# Fitting a minibinder to a helical site on an Alba-like protein

Greasy side chains need burial, while polar ones need partners to replace the water they give up. A binder must solve both problems on this Alba-like domain-containing DNA/RNA-binding protein from *Nematocida ausubeli*, whose helices mix leucine, isoleucine and aromatic rings with serine, glutamate and lysine. All structures and binding effects here are computed, not measured.

Target: MKSTSYWLLQSILEEIAGDKKSLFAFGASIGTKIAEEMALKALPEETVSLVCYTSQVLDEYFECTLQTAQENGEVHIRINEELPADRLADKAEIIAGIITAVVGRVQNKRVRAKTYGAQAKIVVTE

Starting binder, the first working design: MLWLLIQLFLAIARHGGKISDETFRRFLEDLRDLSEEEIRALFSRFDSEEASELYERVIEALR

This is the structural model for those sequences.
């Protein structure tokens, strides 16, 4: 049985379907709040490690089935969930916004979180 | 992270979206161990008309 947060996220995807800018902005707004909650505990000092940890937090909270890998100083995050391709692309945009905001809030630095919608994938670089 | 759920509800409302009765019921289950005083304290972190409306819906539903 999926959590309340999973279904709320599905509702948001229905409301702003296909609007990359709005999806990213929504992600960033909730990402700031998620970062404040995460900061109640000790967090990884390295940006790559913080991004990977954030992916774990999102997977646990939203039940998104995220697969995370580090390659060449980049973090690759893939949504491995059974959803329509356009829904997965939209979810990737929200996750990119969340990660960007978390790193910005915690470390006061910018990362580039680029989405590859056709692959349901986010690549995060410093 | 109960306040994050409230934040998500408020975000949907700001975009004009709708929450199914089933999802709202699940939210109420997430709150089941909180007293009315604790629920009010949780919602007091939010300063918006949407938050007040959601709070009233929650209290009415838990009566």
């Amino acid at each position: 049985m999926k959590s309340t947060s999973y279904w709320l996220l599905q509702s948001i995807l229905e409301e702003i379907a296909g609007d990359k800018k709005s999806l990213f902005a929504f992600g960033a707004s909730i990402g700031t709040k998620i970062a404040e909650e995460m900061a109640l505990k000790a967090l990884p000092e390295e940006t790559v490690s913080l991004v990977c940890y954030t992916s774990q937090v999102l997977d646990e909270y939203f039940e998104c089935t995220l697969q995370t890998a580090q390659e060449n100083g980049e973090v690759h995050i893939r949504i491995n969930e059974e959803l329509p391709a356009d829904r997965l692309a939209d979810k990737a945009e929200i996750i990119a916004g969340i990660i960007t905001a978390v790193v910005g809030r915690v470390q006061n630095k910018r990362v580039r979180a680029k989405t590859y919608g056709a692959q349901a994938k986010i690549v995060v670089t410093e | 992270m109960l306040w994050l759920l409230i934040q998500l509800f408020l975000a949907i409302a700001r975009h004009g979206g709708k929450i199914s009765d089933e999802t709202f019921r699940r939210f109420l289950e997430d709150l089941r161990d909180l007293s009315e005083e604790e629920i009010r304290a949780l919602f007091s972190r939010f300063d918006s008309e949407e938050a007040s409306e959601l709070y009233e819906r929650v209290i009415e539903a838990l009566r």

Replacements are always in the binder.

## Trial 1: Phe9Arg and Lys18Glu

Phe9 rests against target Leu8, and Lys18 grazes target Glu15. Predicted affinity falls, so both replacements are dropped. The variant has no reliable modelled placement, though charge beside a leucine and acid beside an acid are plausible liabilities.

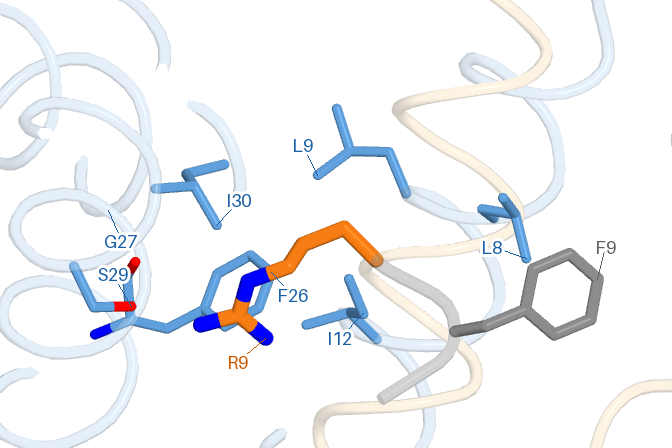
Phe9Arg near target Leu8 and Ile12, overlaid on the earlier pose, with the old side chain gray, the new orange and the target blue. The close-ups each come from a single predicted structure, whose polar contacts are dashed; a bond that most other predictions lack is treated as absent in the text.

## Trial 2: Leu5Lys and Ile12Leu

Leu5 touches target Thr4, Ser5 and Leu8, while Ile12 meets target Leu8, Ser11 and Ile12. Predicted affinity is essentially unchanged, and neither is kept. Lys5 retains only Thr4, and Leu12 lets go of Leu8, suggesting some tolerance at these positions.

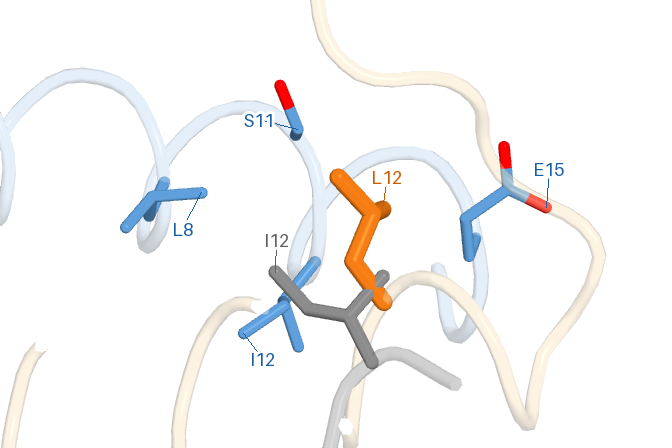
Ile12Leu beside target Leu8, Ser11 and Ile12.

## Trial 3: Leu5Met and Ile19Lys

Leu5 and the loop residue Ile19 both contact target Leu8. The pair is predicted to destabilize the complex and is discarded. With no trustworthy binding geometry, the cause is uncertain, but lysine would suit that greasy neighbor poorly.

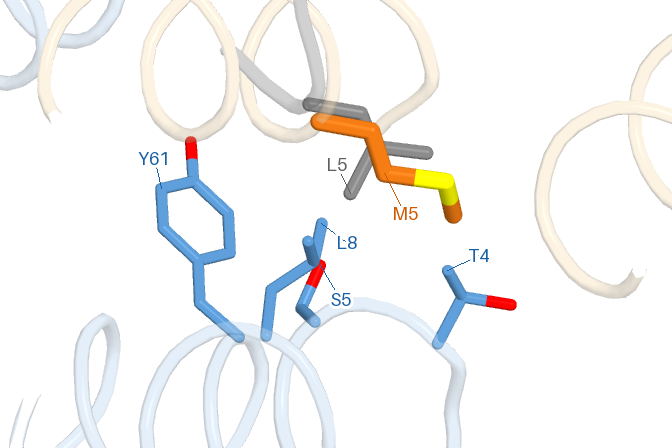
Leu5Met near target Thr4, Ser5 and Leu8.

## Trial 4: Ala11Ser and Ile19Val

Ala11, in the first helix, lies against target Phe26, and Ile19 against target Leu8. Predicted affinity rises, and both enter the working design. Ser11 and Val19 keep the same partners, so the contacts leave the gain unexplained.

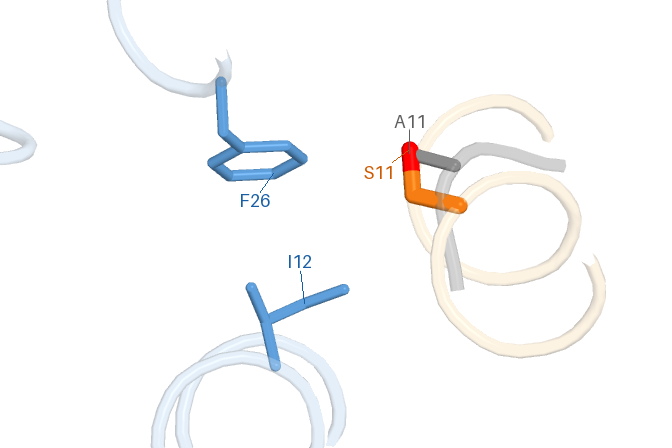
Ala11Ser beside target Phe26.

## Trial 5: Ser11Ala and Ile12Phe

Ser11 touches target Phe26, and Ile12 nestles among target Leu8, Ser11 and Ile12. Predicted affinity falls sharply, and the pair is rejected. Both positions keep their partners, but the binder moves, losing hydrogen bonds from Met1's backbone to target Tyr61 and from Trp3 to target Glu37. The bulkier ring or the missing hydroxyl could be responsible.

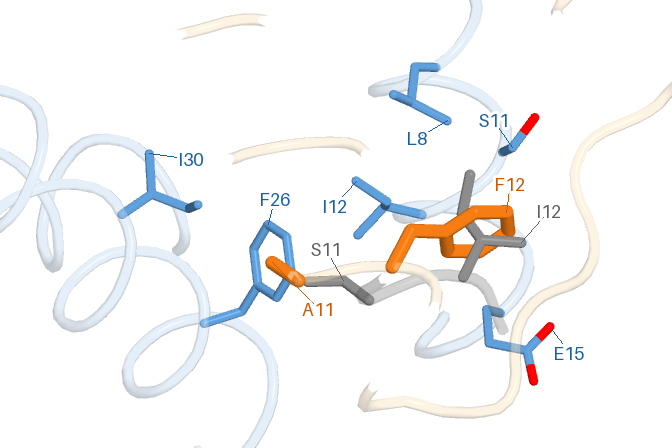
Ser11Ala and Ile12Phe near target Leu8, Ile12 and Phe26.

## Trial 6: Leu5Asn and Leu42Ala

Leu5 sits against target Thr4, Ser5 and Leu8, whereas Leu42, in the third helix, has no lasting target contact. These replacements are predicted to stabilize the complex and are carried forward.

Asn5 still touches Thr4 and Leu8, and hydrogen-bonds to Ser5's side chain and backbone. Binder Phe27 also reaches Thr4, although the Met1 and Trp3 hydrogen bonds disappear. An amide probably suits this hydroxyl-rich spot, but Ala42 may contribute too.

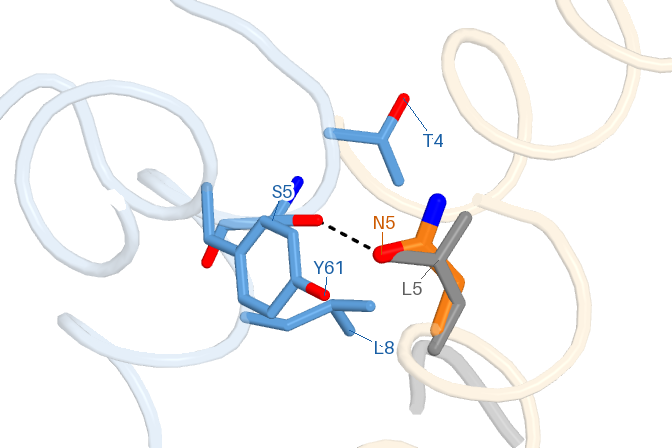
Leu5Asn beside target Thr4, Ser5 and Leu8.

## Trial 7: Leu4Ile and Arg26Lys

Leu4 contacts target Tyr61 and Phe62, and Arg26, in the second helix, leans on target Trp7. Predicted affinity drops, leaving the working design as it was. Lys26 retains Trp7, but Ile4 loses Phe62. Branching close to the backbone may keep isoleucine from reaching both rings.

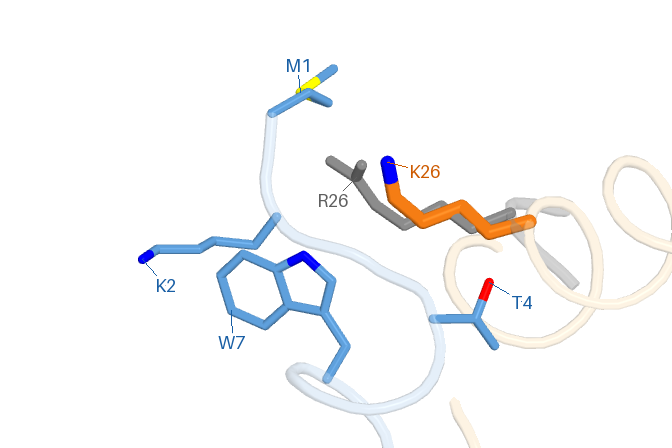
Arg26Lys near target Lys2 and Trp7.

## Trial 8: Met1Tyr and Thr23Phe

Met1 touches target Tyr61, while Thr23 meets target Trp7 and Leu8. The model predicts a strongly destabilized complex, so neither stays. Tyr1 keeps Tyr61 and adds a hydrogen bond to target Glu60, but Phe23 loses Leu8. The ring may be too large for threonine's place.

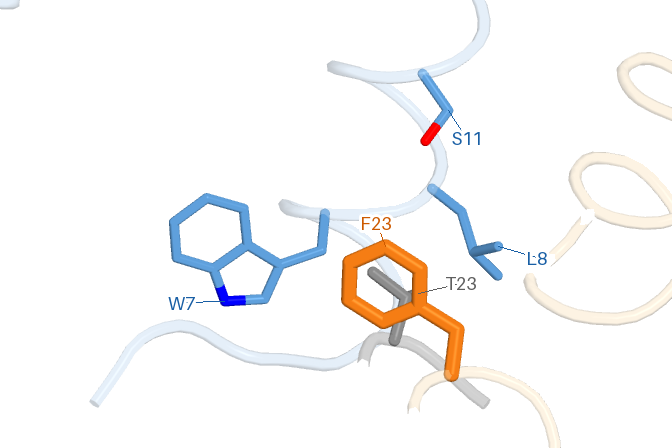
Thr23Phe near target Trp7 and Leu8.

## Trial 9: Arg14Gln and Arg26Lys

Arg14 has no persistent partner on the target, and Arg26 rests on target Trp7. Predicted affinity rises, and both are adopted. Gln14 remains unengaged, while Lys26 holds Trp7 and hydrogen-bonds to the backbone of target Lys2. That bond may help, as may shedding the charge at 14. The result also points to Leu4Ile as the likelier problem in trial 7.

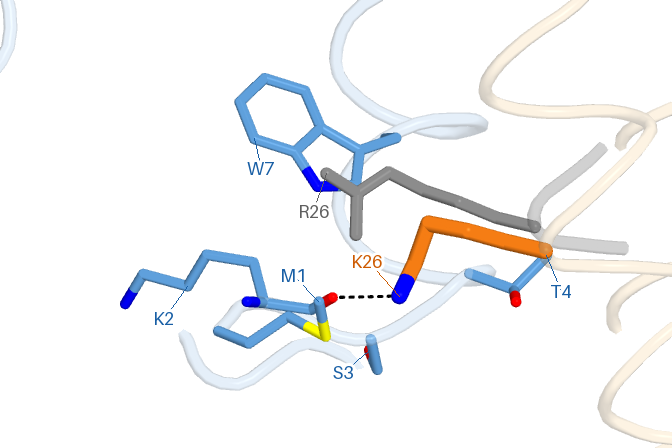
Arg26Lys beside target Lys2 and Trp7.

## Trial 10: Leu4Met and Phe9Tyr

Leu4 spans target Tyr61 and Phe62, and Phe9 now only brushes target Leu8. A steep fall in predicted affinity rules out the pair. Tyr9 stays marginal, while Met4 trades Tyr61 for target Ile34. Like isoleucine, methionine misses one ring, suggesting that leucine's shape matters.

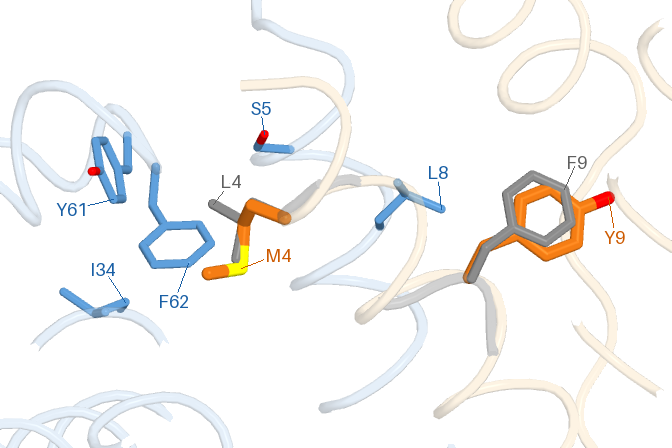
Leu4Met and Phe9Tyr near target Leu8, Ile34, Tyr61 and Phe62.

## Trial 11: Asn5Val and Lys26Trp

Asn5 hydrogen-bonds to target Ser5, and Lys26 to the backbone of target Lys2. Together the replacements are predicted to destabilize the complex greatly, and both are set aside. Val5 still touches target Thr4 and Leu8, and Trp26 meets target Trp7, but both hydrogen bonds vanish. Packing alone apparently cannot make up for them.

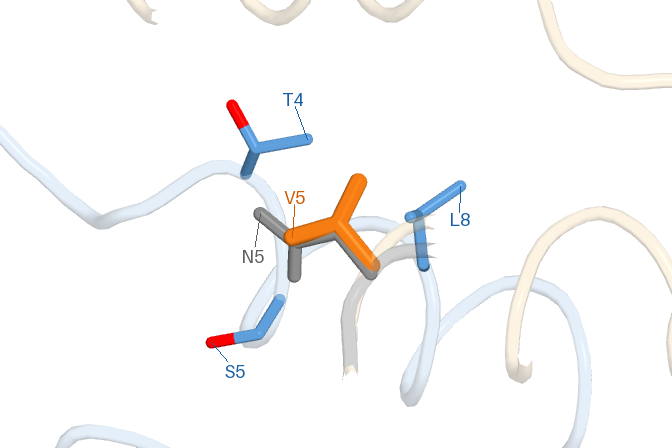
Asn5Val beside target Thr4, Ser5 and Leu8.

## Trial 12: Ser11Pro and Ile12Ala

Ser11 adjoins target Phe26, and Ile12 contacts target Leu8, Ser11 and Ile12. Predicted affinity plunges, and the working design stands. Pro11 keeps Phe26, but Ala12 reaches only target Ile12. Proline, lacking a backbone NH, probably strains the helix, while alanine leaves space unfilled.

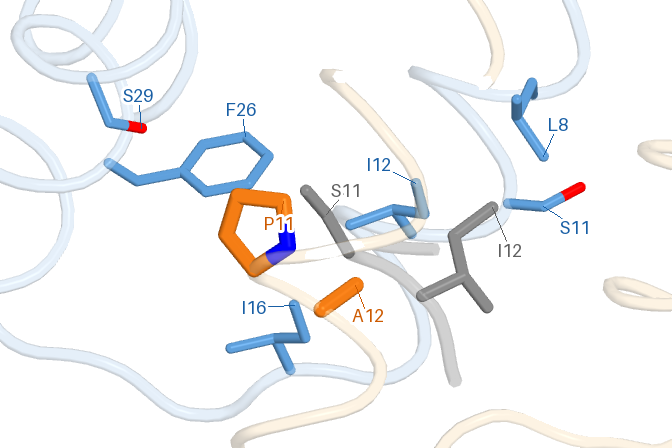
Ser11Pro and Ile12Ala near target Leu8, Ile12 and Phe26.

## Trial 13: Ser11Ala and Val19Ile

Ser11 touches target Phe26 and Val19 touches target Leu8. Restoring the starting residues makes predicted affinity fall a long way, so serine and valine remain. Ala11 keeps Phe26, while Ile19 only skims target Leu8 and Ser11. This supports the trial 4 pair without separating its members.

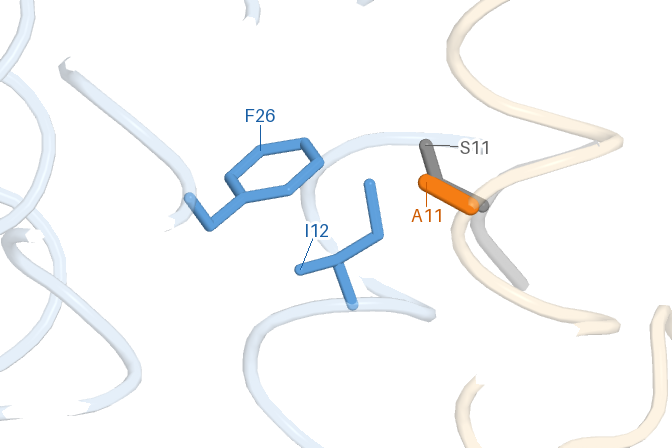
Ser11Ala beside target Phe26.

## Trial 14: Ile12Tyr and Arg45Glu

Ile12 lies among target Leu8, Ser11 and Ile12, while Arg45, in the third helix, forms a salt bridge with target Glu37. The variant is predicted to destabilize the complex and is not retained.

The binder repositions, with Tyr12 touching target Ile12 and Ile16 and hydrogen-bonding to target Glu15. Glu45 pairs with target Lys33 but sits near Glu37, where repulsion may outweigh the new bonds.

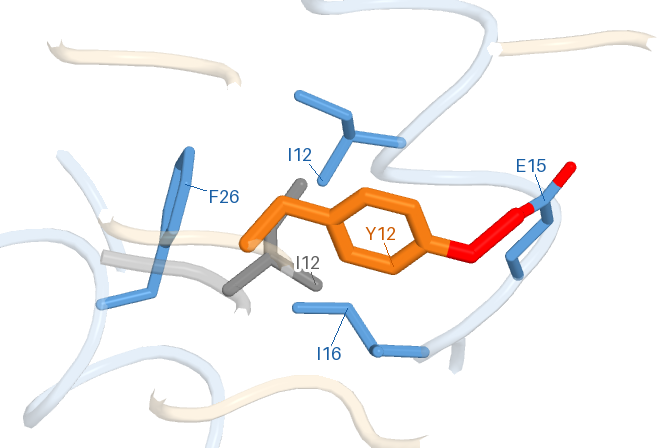
Ile12Tyr near target Ile12, Glu15 and Ile16, with the earlier binder overlaid on the new pose.

## Trial 15: Ile12Tyr and Glu22Arg

Ile12 starts with the same neighbors, and Glu22, in the second helix, makes no stable target contact. Predicted affinity rises, and both join the working design.

The binder again moves, and Tyr12 again hydrogen-bonds to target Glu15, a bond phenylalanine cannot make. Arg22 forms salt bridges with target Glu14 and Glu15 and a hydrogen bond to target Ser11. Since tyrosine appears in both this trial and the previous one, the opposite outcomes probably reflect the accompanying charges.

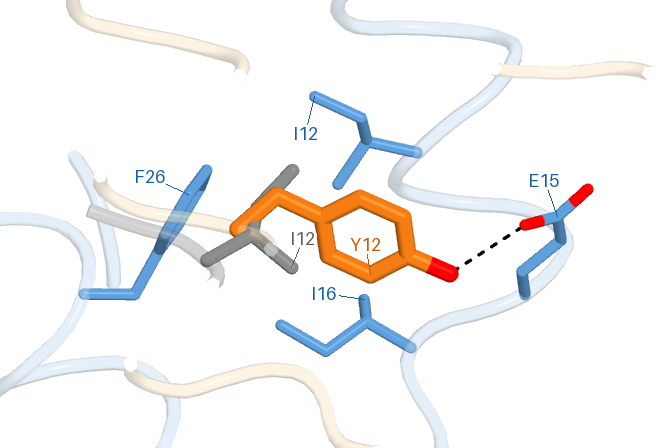
Ile12Tyr beside target Ile12, Glu15 and Ile16, with the earlier binder superimposed on the new pose.

## Trial 16: Met1His and Glu49Pro

Met1 contacts target Tyr61, and Glu49, in the fourth helix, has no regular target partner. Predicted affinity holds about level, and neither is taken up. His1 keeps Tyr61 and Pro49 remains unengaged, suggesting some latitude at both positions.

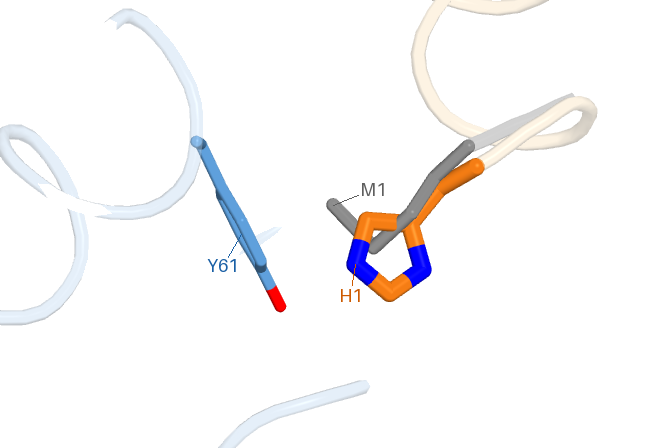
Met1His beside target Tyr61.

## What the target wants

The best design comes from trial 15 and is predicted to bind far more strongly than the start, with a confidently modelled interface. It carries Leu5Asn, Ala11Ser, Ile12Tyr, Arg14Gln, Ile19Val, Glu22Arg, Arg26Lys and Leu42Ala.

Final binder: MLWLNIQLFLSYAQHGGKVSDRTFRKFLEDLRDLSEEEIRAAFSRFDSEEASELYERVIEALR

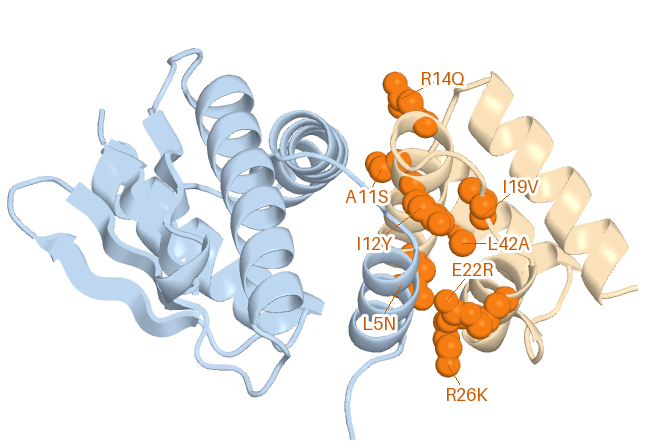
The final complex, with the target pale blue, the binder pale orange and the changed side chains as orange spheres.

The predictions favor a hydrophobic center, with binder Trp3, Leu4 and Leu8 covering target Ile30, Ile34, Tyr61 and Phe62. Of these only Leu4 is varied, and both alternatives appear in variants with lower predicted affinity.

Around that center, they favor polar groups with specific partners. Binder Asn5 bonds to target Thr4 and Ser5, and the small Ser11, paired with Val19, sits by target Phe26 and bonds to target Ser29 in the final model. Binder Tyr12 and Arg22 engage the acidic patch at target Glu14 and Glu15, Arg45 pairs with target Glu37, and Lys26 lies along target Trp7.

The predictions argue against acids facing those glutamates, proline within the first helix, greasy replacements at binder position 5, and large rings at 23 or 26. Because every trial changes two residues, each single-position preference remains an inference.